How does a nanobody hold a surface where greasy side chains alternate with glycines and proline-rich loops? Nonpolar patches call for a match in shape, while exposed backbone calls for hydrogen bonds good enough to replace water. The surface here belongs to a TIGR03086 family protein from Acidimicrobiales, and the sequence may be one domain of it.

The target: MDATAAMKQSDELLSGLIAGLTAEHRELRTPCDQWNVHELVDHICSGTHGIAGGLAGEAPPDEQPDFMAEGPANAWREAAAHLSAVATPEVLNSLHEMPFGHVPGEAAVGLIVADQVTHAWDLAKATDQPYSPSDELAQFALNTWHGFAPAEGRTGDAFKPAIEISDDAPLVDRLAAYTGRQP

The starting nanobody: QVQLQESGGGLVQPGGSLRLSCSASGSTTNFYMVGWYRQALGKQRELVANILSPDMAFYIDSVKGRFTISRDNAKNMVYLQMNSLKPEDTAVYFCNAAHLDGKSITEKTEYWGQGTQVTVSS

Predicted complex (target, then binder):
Amino acid sequence: MDATAAMKQSDELLSGLIAGLTAEHRELRTPCDQWNVHELVDHICSGTHGIAGGLAGEAPPDEQPDFMAEGPANAWREAAAHLSAVATPEVLNSLHEMPFGHVPGEAAVGLIVADQVTHAWDLAKATDQPYSPSDELAQFALNTWHGFAPAEGRTGDAFKPAIEISDDAPLVDRLAAYTGRQP
Amino acid sequence: QVQLQESGGGLVQPGGSLRLSCSASGSTTNFYMVGWYRQALGKQRELVANILSPDMAFYIDSVKGRFTISRDNAKNMVYLQMNSLKPEDTAVYFCNAAHLDGKSITEKTEYWGQGTQVTVSS
Repeated sequence: MDATAAMKQSDELLSGLIAGLTAEHRELRTPCDQWNVHELVDHICSGTHGIAGGLAGEAPPDEQPDFMAEGPANAWREAAAHLSAVATPEVLNSLHEMPFGHVPGEAAVGLIVADQVTHAWDLAKATDQPYSPSDELAQFALNTWHGFAPAEGRTGDAFKPAIEISDDAPLVDRLAAYTGRQP
Repeated sequence: QVQLQESGGGLVQPGGSLRLSCSASGSTTNFYMVGWYRQALGKQRELVANILSPDMAFYIDSVKGRFTISRDNAKNMVYLQMNSLKPEDTAVYFCNAAHLDGKSITEKTEYWGQGTQVTVSS
């Protein structure tokens, strides 16, 4: 699965979950200690805009926009569109100086997709919705995290320790476990 | 504290080879990305090669096919094999390592070595 296909499937995954949000969901806690549901969606959108802006060579704004001003569905649609617009073949195949390092655009897109797919699990868990990424998307995210977040020597700074799980477990459970989430 | 130490620099003729090494030690050695940068006299430091964990390597165009980055996780070592060296490869070469800040995927903590001189002259 290439980064463009993964990006499109992640967009579909998150769009479905965000469409399922109700007013009662907004203040619920998520598996992420730092975010309720509203804050988690804002974080997903902000991170997506941040990667898209970095790939486009845009300066980060001095003041963060209120991405959620017109609700979570609009916020995600705009963030996803921003990323899609900058993720051209030329950008994907070029090296970019990103906050996390000097990498090809394809690797930067892969990272934000892995984060989106991982946070989709958090969102689904918090709102009692099904979490159903394709096996290909789950494998893409897992491979990406193996590159960007090695399991060995974690101190808990970037990720909680990986949870041990069988290699025969479903891919979605292996992805959650690798990122320190209890399946 | 993390410490990075380069070795393997020196004087070499055009067409020659060198292998740079970088050892990592300290409170954490779990780096998602390790790389080599270089700085020629009077120029800004530039990327040469990066390697992610696992072994995905990226190179600037001017060194593709001539340089190979690799890492040995068991020894906390990173290597840059430099073949077919040219005078324009003359620079101080710096090892760089990064791990993600625990708060965001868009933030990192970086470490730099002191540098090792590579001189390619006829």

Every structure and verdict here is a computer's prediction of the interface, and none is a laboratory measurement. Numbering runs sequentially along each chain, with no antibody scheme. Each design is built on and compared with the template, the best sequence so far.

What happens with T to F at position 106, in CDR3, where threonine only grazes target I51, P99 and F100? The calculation favors this design, and it becomes the template. The ring lies against target G47, I51, I112 and D115, although binder N30 loses target G153. Phenylalanine probably fills a largely nonpolar hollow that threonine leaves open.

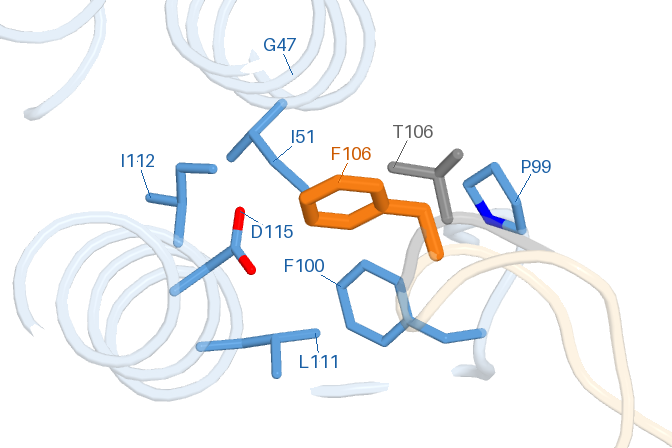
T to F at position 106 near target G47, I51, I112 and D115, with the old side chain gray, the new one orange and the target blue. Here and below, any dashes link polar atoms that lie close in one sampled model; the text follows the consensus of the predictions, so the two can differ.

Suppose we combine F to H at position 106, replacing that ring, with F to Y at position 58, which rests on target L95 and P104? The pair is strongly disfavored. Tyrosine keeps both neighbors, but histidine only skims the hollow. Its smaller, more polar ring is the likelier cause, though the edits are not separated.

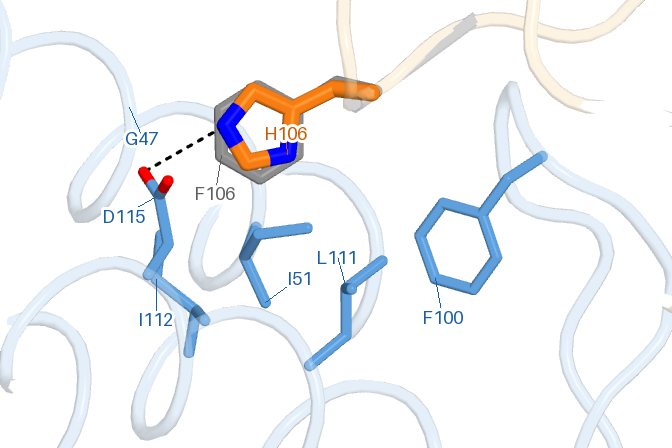
F to H at position 106, with target G47, I51, I112 and D115.

What about N to E at position 50, in CDR2, where asparagine hydrogen-bonds to the backbone of target H102? The calculation disfavors it heavily. The bond survives and contacts appear elsewhere, while binder M33 loses target V103 and binder K108 loses target F100. The contacts do not settle why, but a longer, charged side chain may sit poorly against this strand.

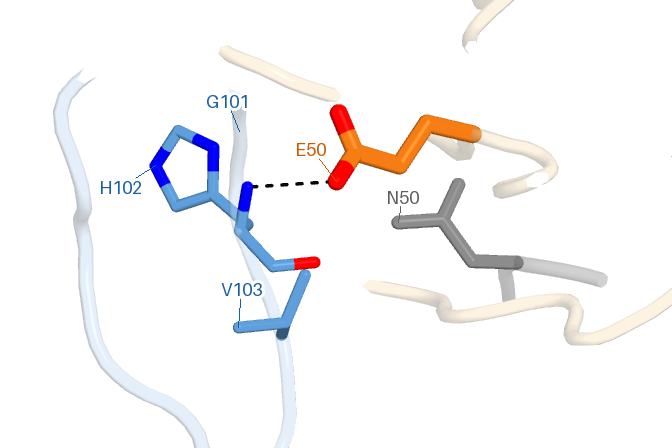
N to E at position 50, with target G101, H102 and V103.

Now, N to S at position 30 with K to R at position 108? The asparagine touches target P150 and bonds to the backbone of E152, and the lysine leans on target F100. The calculation is indifferent, so the template stays. Serine retains only a faint touch on P150, while arginine adds a bond to the F100 backbone. The changes may cancel, or both may matter little.

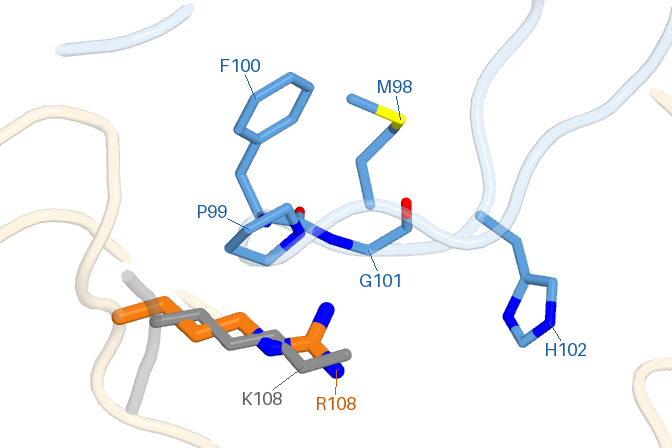
K to R at position 108, with target P99, F100 and G101.

How does F to I at position 106 fare, exchanging the ring against target G47, I51, I112 and D115 for a branched chain? It is disfavored by a wide margin. Isoleucine merely brushes target P99, F100 and L111, and binder S53 loses target G147. Being hydrophobic is evidently not enough, and the hollow seems to need the reach and breadth of phenylalanine.

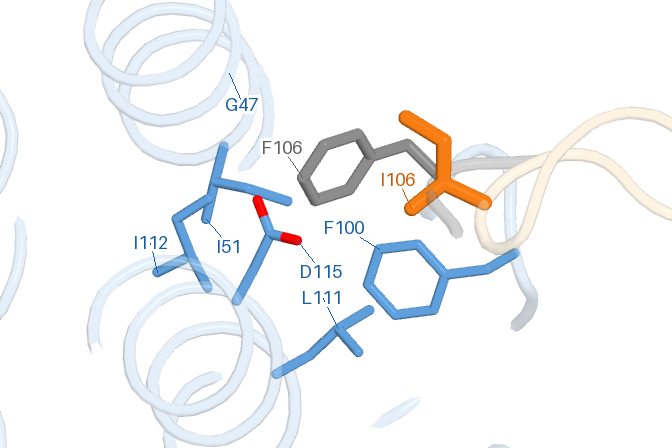
F to I at position 106, with target G47, I51, L111 and I112.

What do we expect from L to M at position 100 with G to D at position 102? The leucine hardly reaches target F148 and A149, and the glycine lies loosely beside target G156 to A158. This design is favored, and both edits enter the template. Methionine nestles against target A149, A158 and F159, while the aspartate touches G156 and pairs backbone to backbone with D157 and A158. A flexible side chain and a less floppy backbone may each help CDR3 settle on this loop.

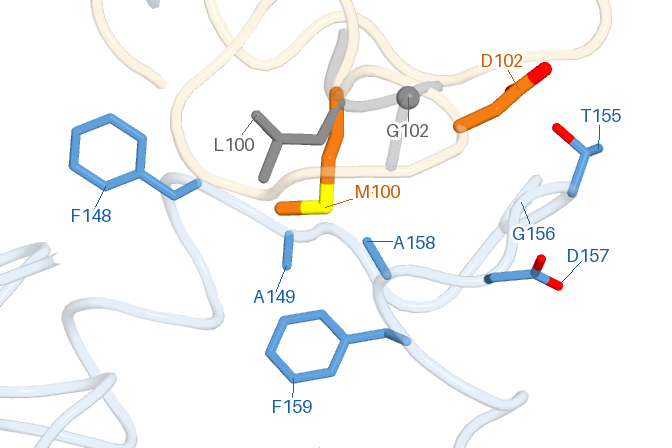
L to M at position 100 and G to D at position 102, with target A149 and G156 to F159.

Next, what of F to P at position 31, which has no steady contact, with P to D at position 54, which just reaches target G147? The calculation favors the pair, and both are carried forward. Proline grazes target P150 and aspartate rests on G147. Nearby, binder T29 gains target G153 and T155, and binder N30 gains a backbone bond with target E152, though binder S53 and F58 each give up a contact. Proline may help shape CDR1, but neither edit is tested alone.

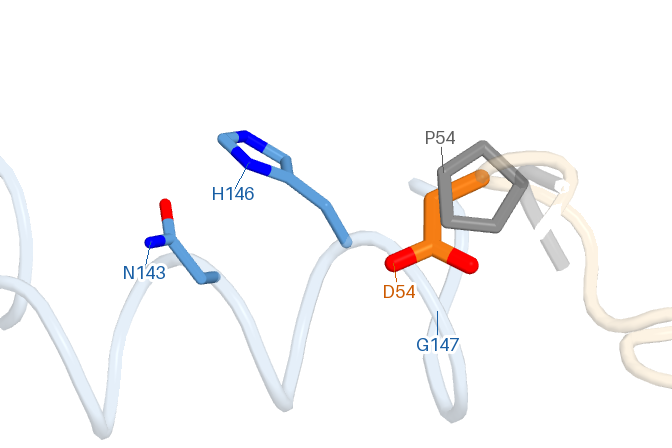
P to D at position 54, with target N143, H146 and G147.

Consider L to I at position 52, on target G147 and F148, with D to F at position 101, at the fringe of target T155 and A158: what follows? The design is disfavored. Both positions keep their neighbors, but binder S53 loses its bond to the backbone of target H146. Isoleucine's branching may nudge CDR2, or the new ring may be left exposed.

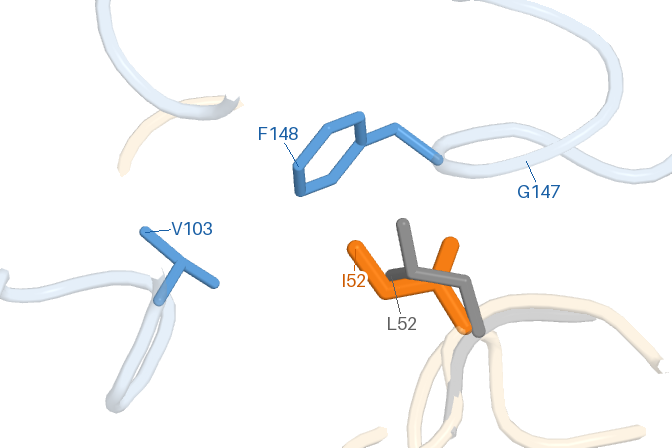
L to I at position 52, with target V103, G147 and F148.

And Y to N at position 32 with F to L at position 58? The tyrosine bonds to the backbone of target F100 and lies against F100, F148 and P150, while the phenylalanine covers target V103 and P104. The calculation strongly disfavors the result. It finds no reliable placement for the binder, so new contacts cannot be read. Shrinking both aromatics plausibly removes too much nonpolar surface.

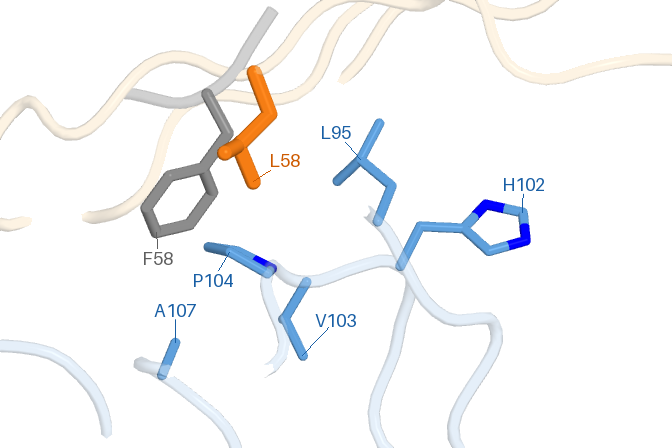
F to L at position 58, with target L95, V103 and P104.

What if we make Y to F at position 32, at that same site, and F to K at position 106, whose ring now meets target I51, L111, I112 and D115? This pair is sharply disfavored. Position 32 keeps its packing but loses its hydrogen bond. Lysine forms a salt bridge with target D115 and gives up the nonpolar contacts, and binder N30 and S53 lose bonds too. The charge pair probably cannot pay for the missing ring, though the missing hydroxyl may share the blame.

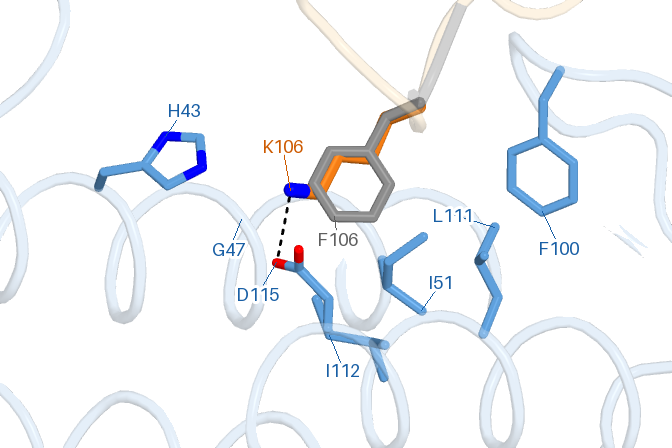
F to K at position 106, with target I51, L111, I112 and D115.

How about S to A at position 53, where serine touches target P150 and bonds to the backbone of H146 and G147? The design is neither favored nor disfavored. Alanine keeps the main-chain bond to G147 and sits against G147 and P150, which suggests that the hydroxyl is dispensable.

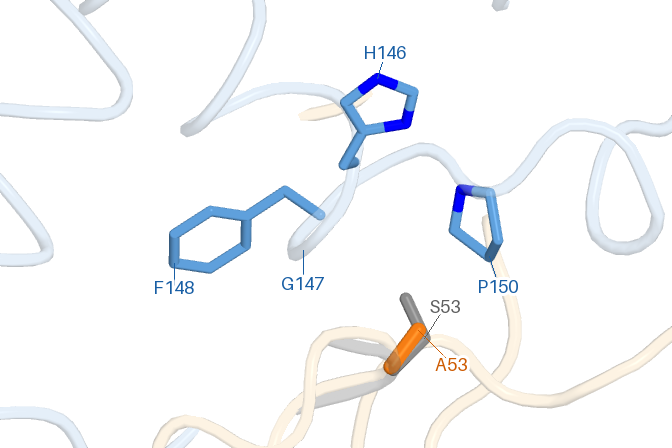
S to A at position 53, with target H146, G147 and P150.

What comes of L to Y at position 52, on target G147 and F148, with I to V at position 105, on target D115, W145 and F159? The calculation disfavors it severely. Tyrosine trades G147 for A107, valine loses D115, and binder N30 and L47 let go of target E152 and L95, respectively. The bulky ring may shift the binder, but this design alone cannot assign the cause.

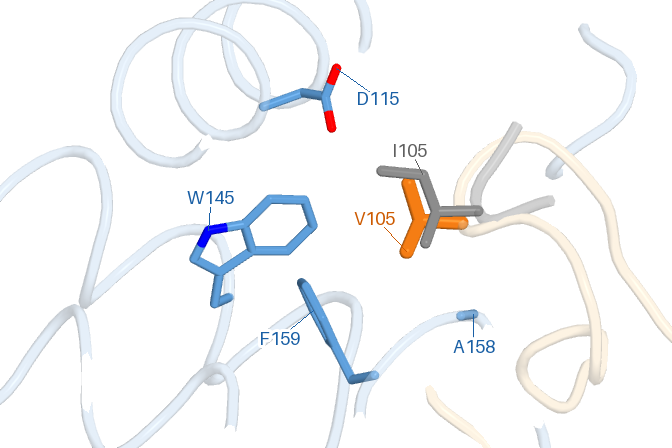
I to V at position 105, with target D115, W145 and F159.

Then what about the same I to V at position 105, paired with S to Q at position 53, the serine bonded to target H146 and G147? The calculation sees little difference from the template. Valine again keeps target W145 and F159, glutamine bonds to the H146 backbone, and CDR1 sheds some contacts. Since valine is tolerated here, tyrosine at 52 is the likelier culprit in the previous design.

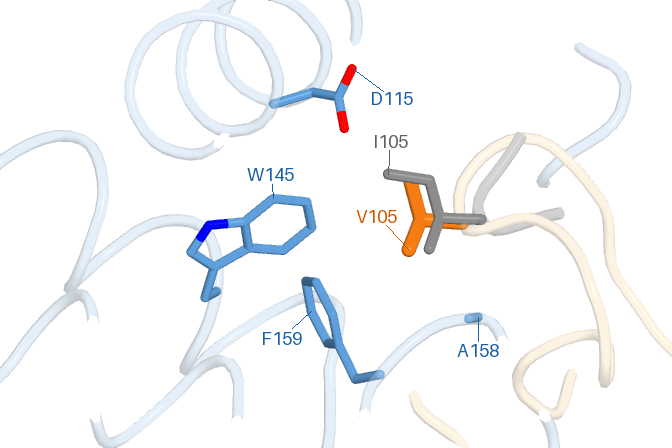
I to V at position 105, beside target D115, W145, A158 and F159.

Take D to N at position 102 with K to H at position 103: what changes? The aspartate bonds to target T155, D157 and A158, and the lysine scarcely meets A158. This design comes out about level. Asparagine preserves those bonds and histidine stays peripheral, so neither charge appears essential.

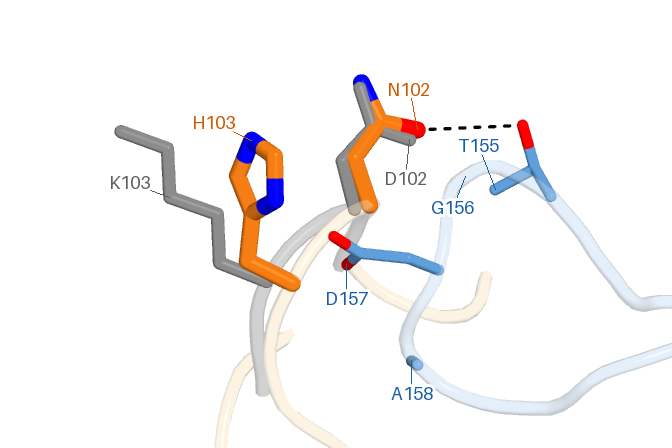
D to N at position 102 and K to H at position 103, with target T155 to A158.

What does E to M at position 107 do, where glutamate only brushes target P99 and F100? The calculation has no real preference. Methionine settles on P99, a contact perhaps too exposed to count for much.

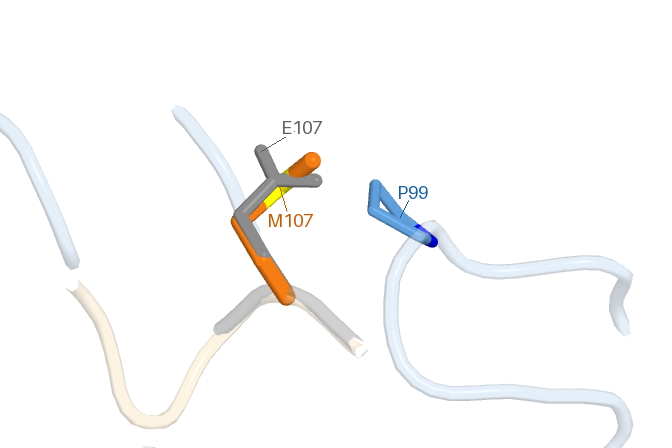
E to M at position 107, with target P99.

And K to Q at position 108, where lysine lies along target P99 and F100 and bonds to the P99 backbone? Again the verdict is even. Glutamine keeps only F100, so the charge and the bond both look optional.

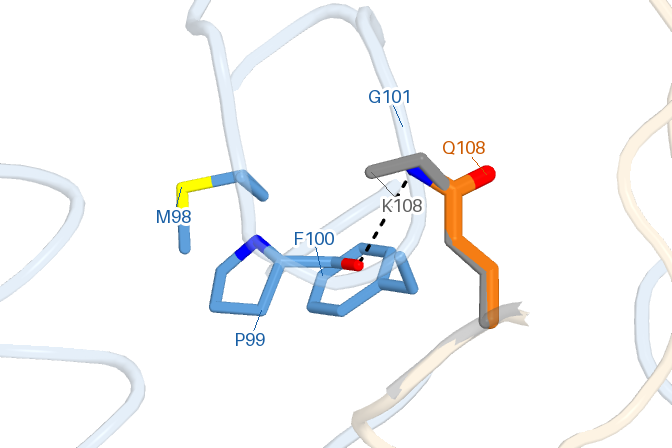
K to Q at position 108, with target P99 and F100.

What happens with D to P at position 102, replacing the side chain that bonds to target T155? The calculation leans neither way. That bond disappears, but the backbone pairing with target D157 and A158 remains. With aspartate, asparagine and proline all comparable, the main chain seems to do the work.

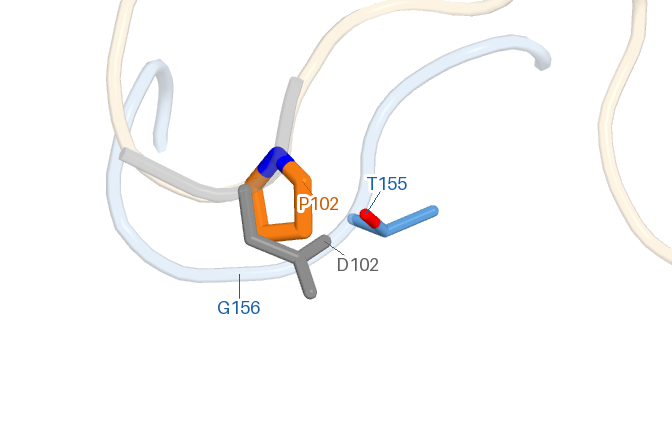
D to P at position 102, with target T155 and G156.

How does D to Y at position 54 fare with M to I at position 100? The aspartate rests on target G147, while the methionine contacts target A149, R154, A158 and F159 and makes a backbone bond to T155. The design is disfavored. Tyrosine finds no steady partner, isoleucine keeps only A149 and R154, and binder S53 loses its hydrogen bonds. Lost reach at 100 or a displaced CDR2 could each account for it.

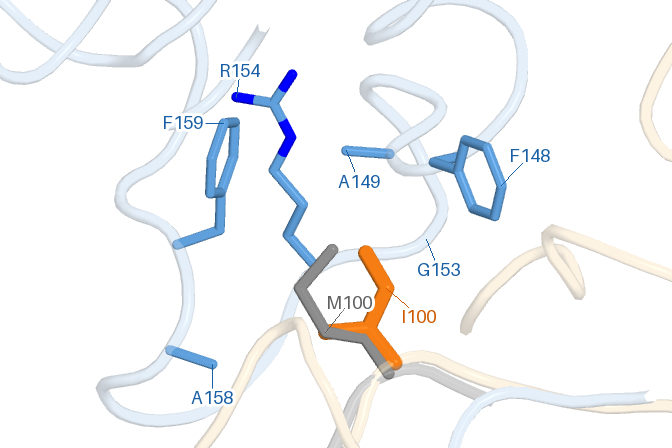
M to I at position 100, with target A149, R154, A158 and F159.

The best design overall is therefore the template with P31, D54, M100, D102 and F106. The calculation strongly favors it over the start and models its interface with confidence.

Its sequence: QVQLQESGGGLVQPGGSLRLSCSASGSTTNPYMVGWYRQALGKQRELVANILSDDMAFYIDSVKGRFTISRDNAKNMVYLQMNSLKPEDTAVYFCNAAHMDDKSIFEKTEYWGQGTQVTVSS

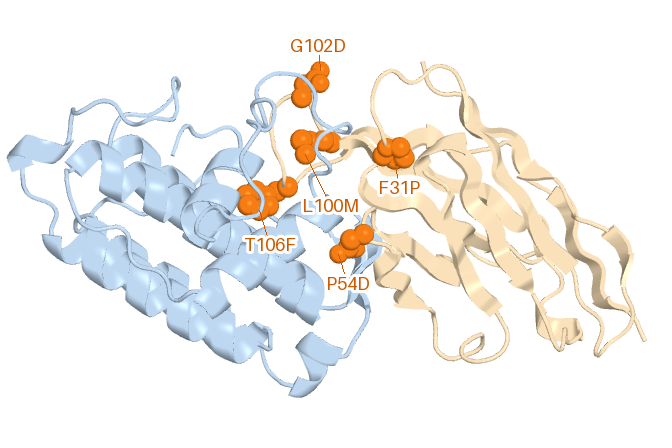
The whole final complex, with the target pale blue, the binder pale orange and the side chains that differ from the start as orange spheres.

So what does this target want? The predictions most clearly favor phenylalanine at binder position 106, in the hollow by target I51, L111 and I112, and a neutral asparagine at 50, bonded to the backbone of target H102. On evidence from paired edits, they also favor aromatics at 32 and 58, leucine at 52 against target F148, a long, flexible methionine at 100, and proline at 31 with aspartate at 54. Position 102 needs a backbone that pairs with target D157 and A158, and position 105 accepts isoleucine or valine against target W145 and F159. Positions 30, 53, 103, 107 and 108 tolerate the substitutions tried. The predictions argue against smaller or polar residues at 106, even for a salt bridge, against glutamate at 50, and probably against a bulky ring at 52.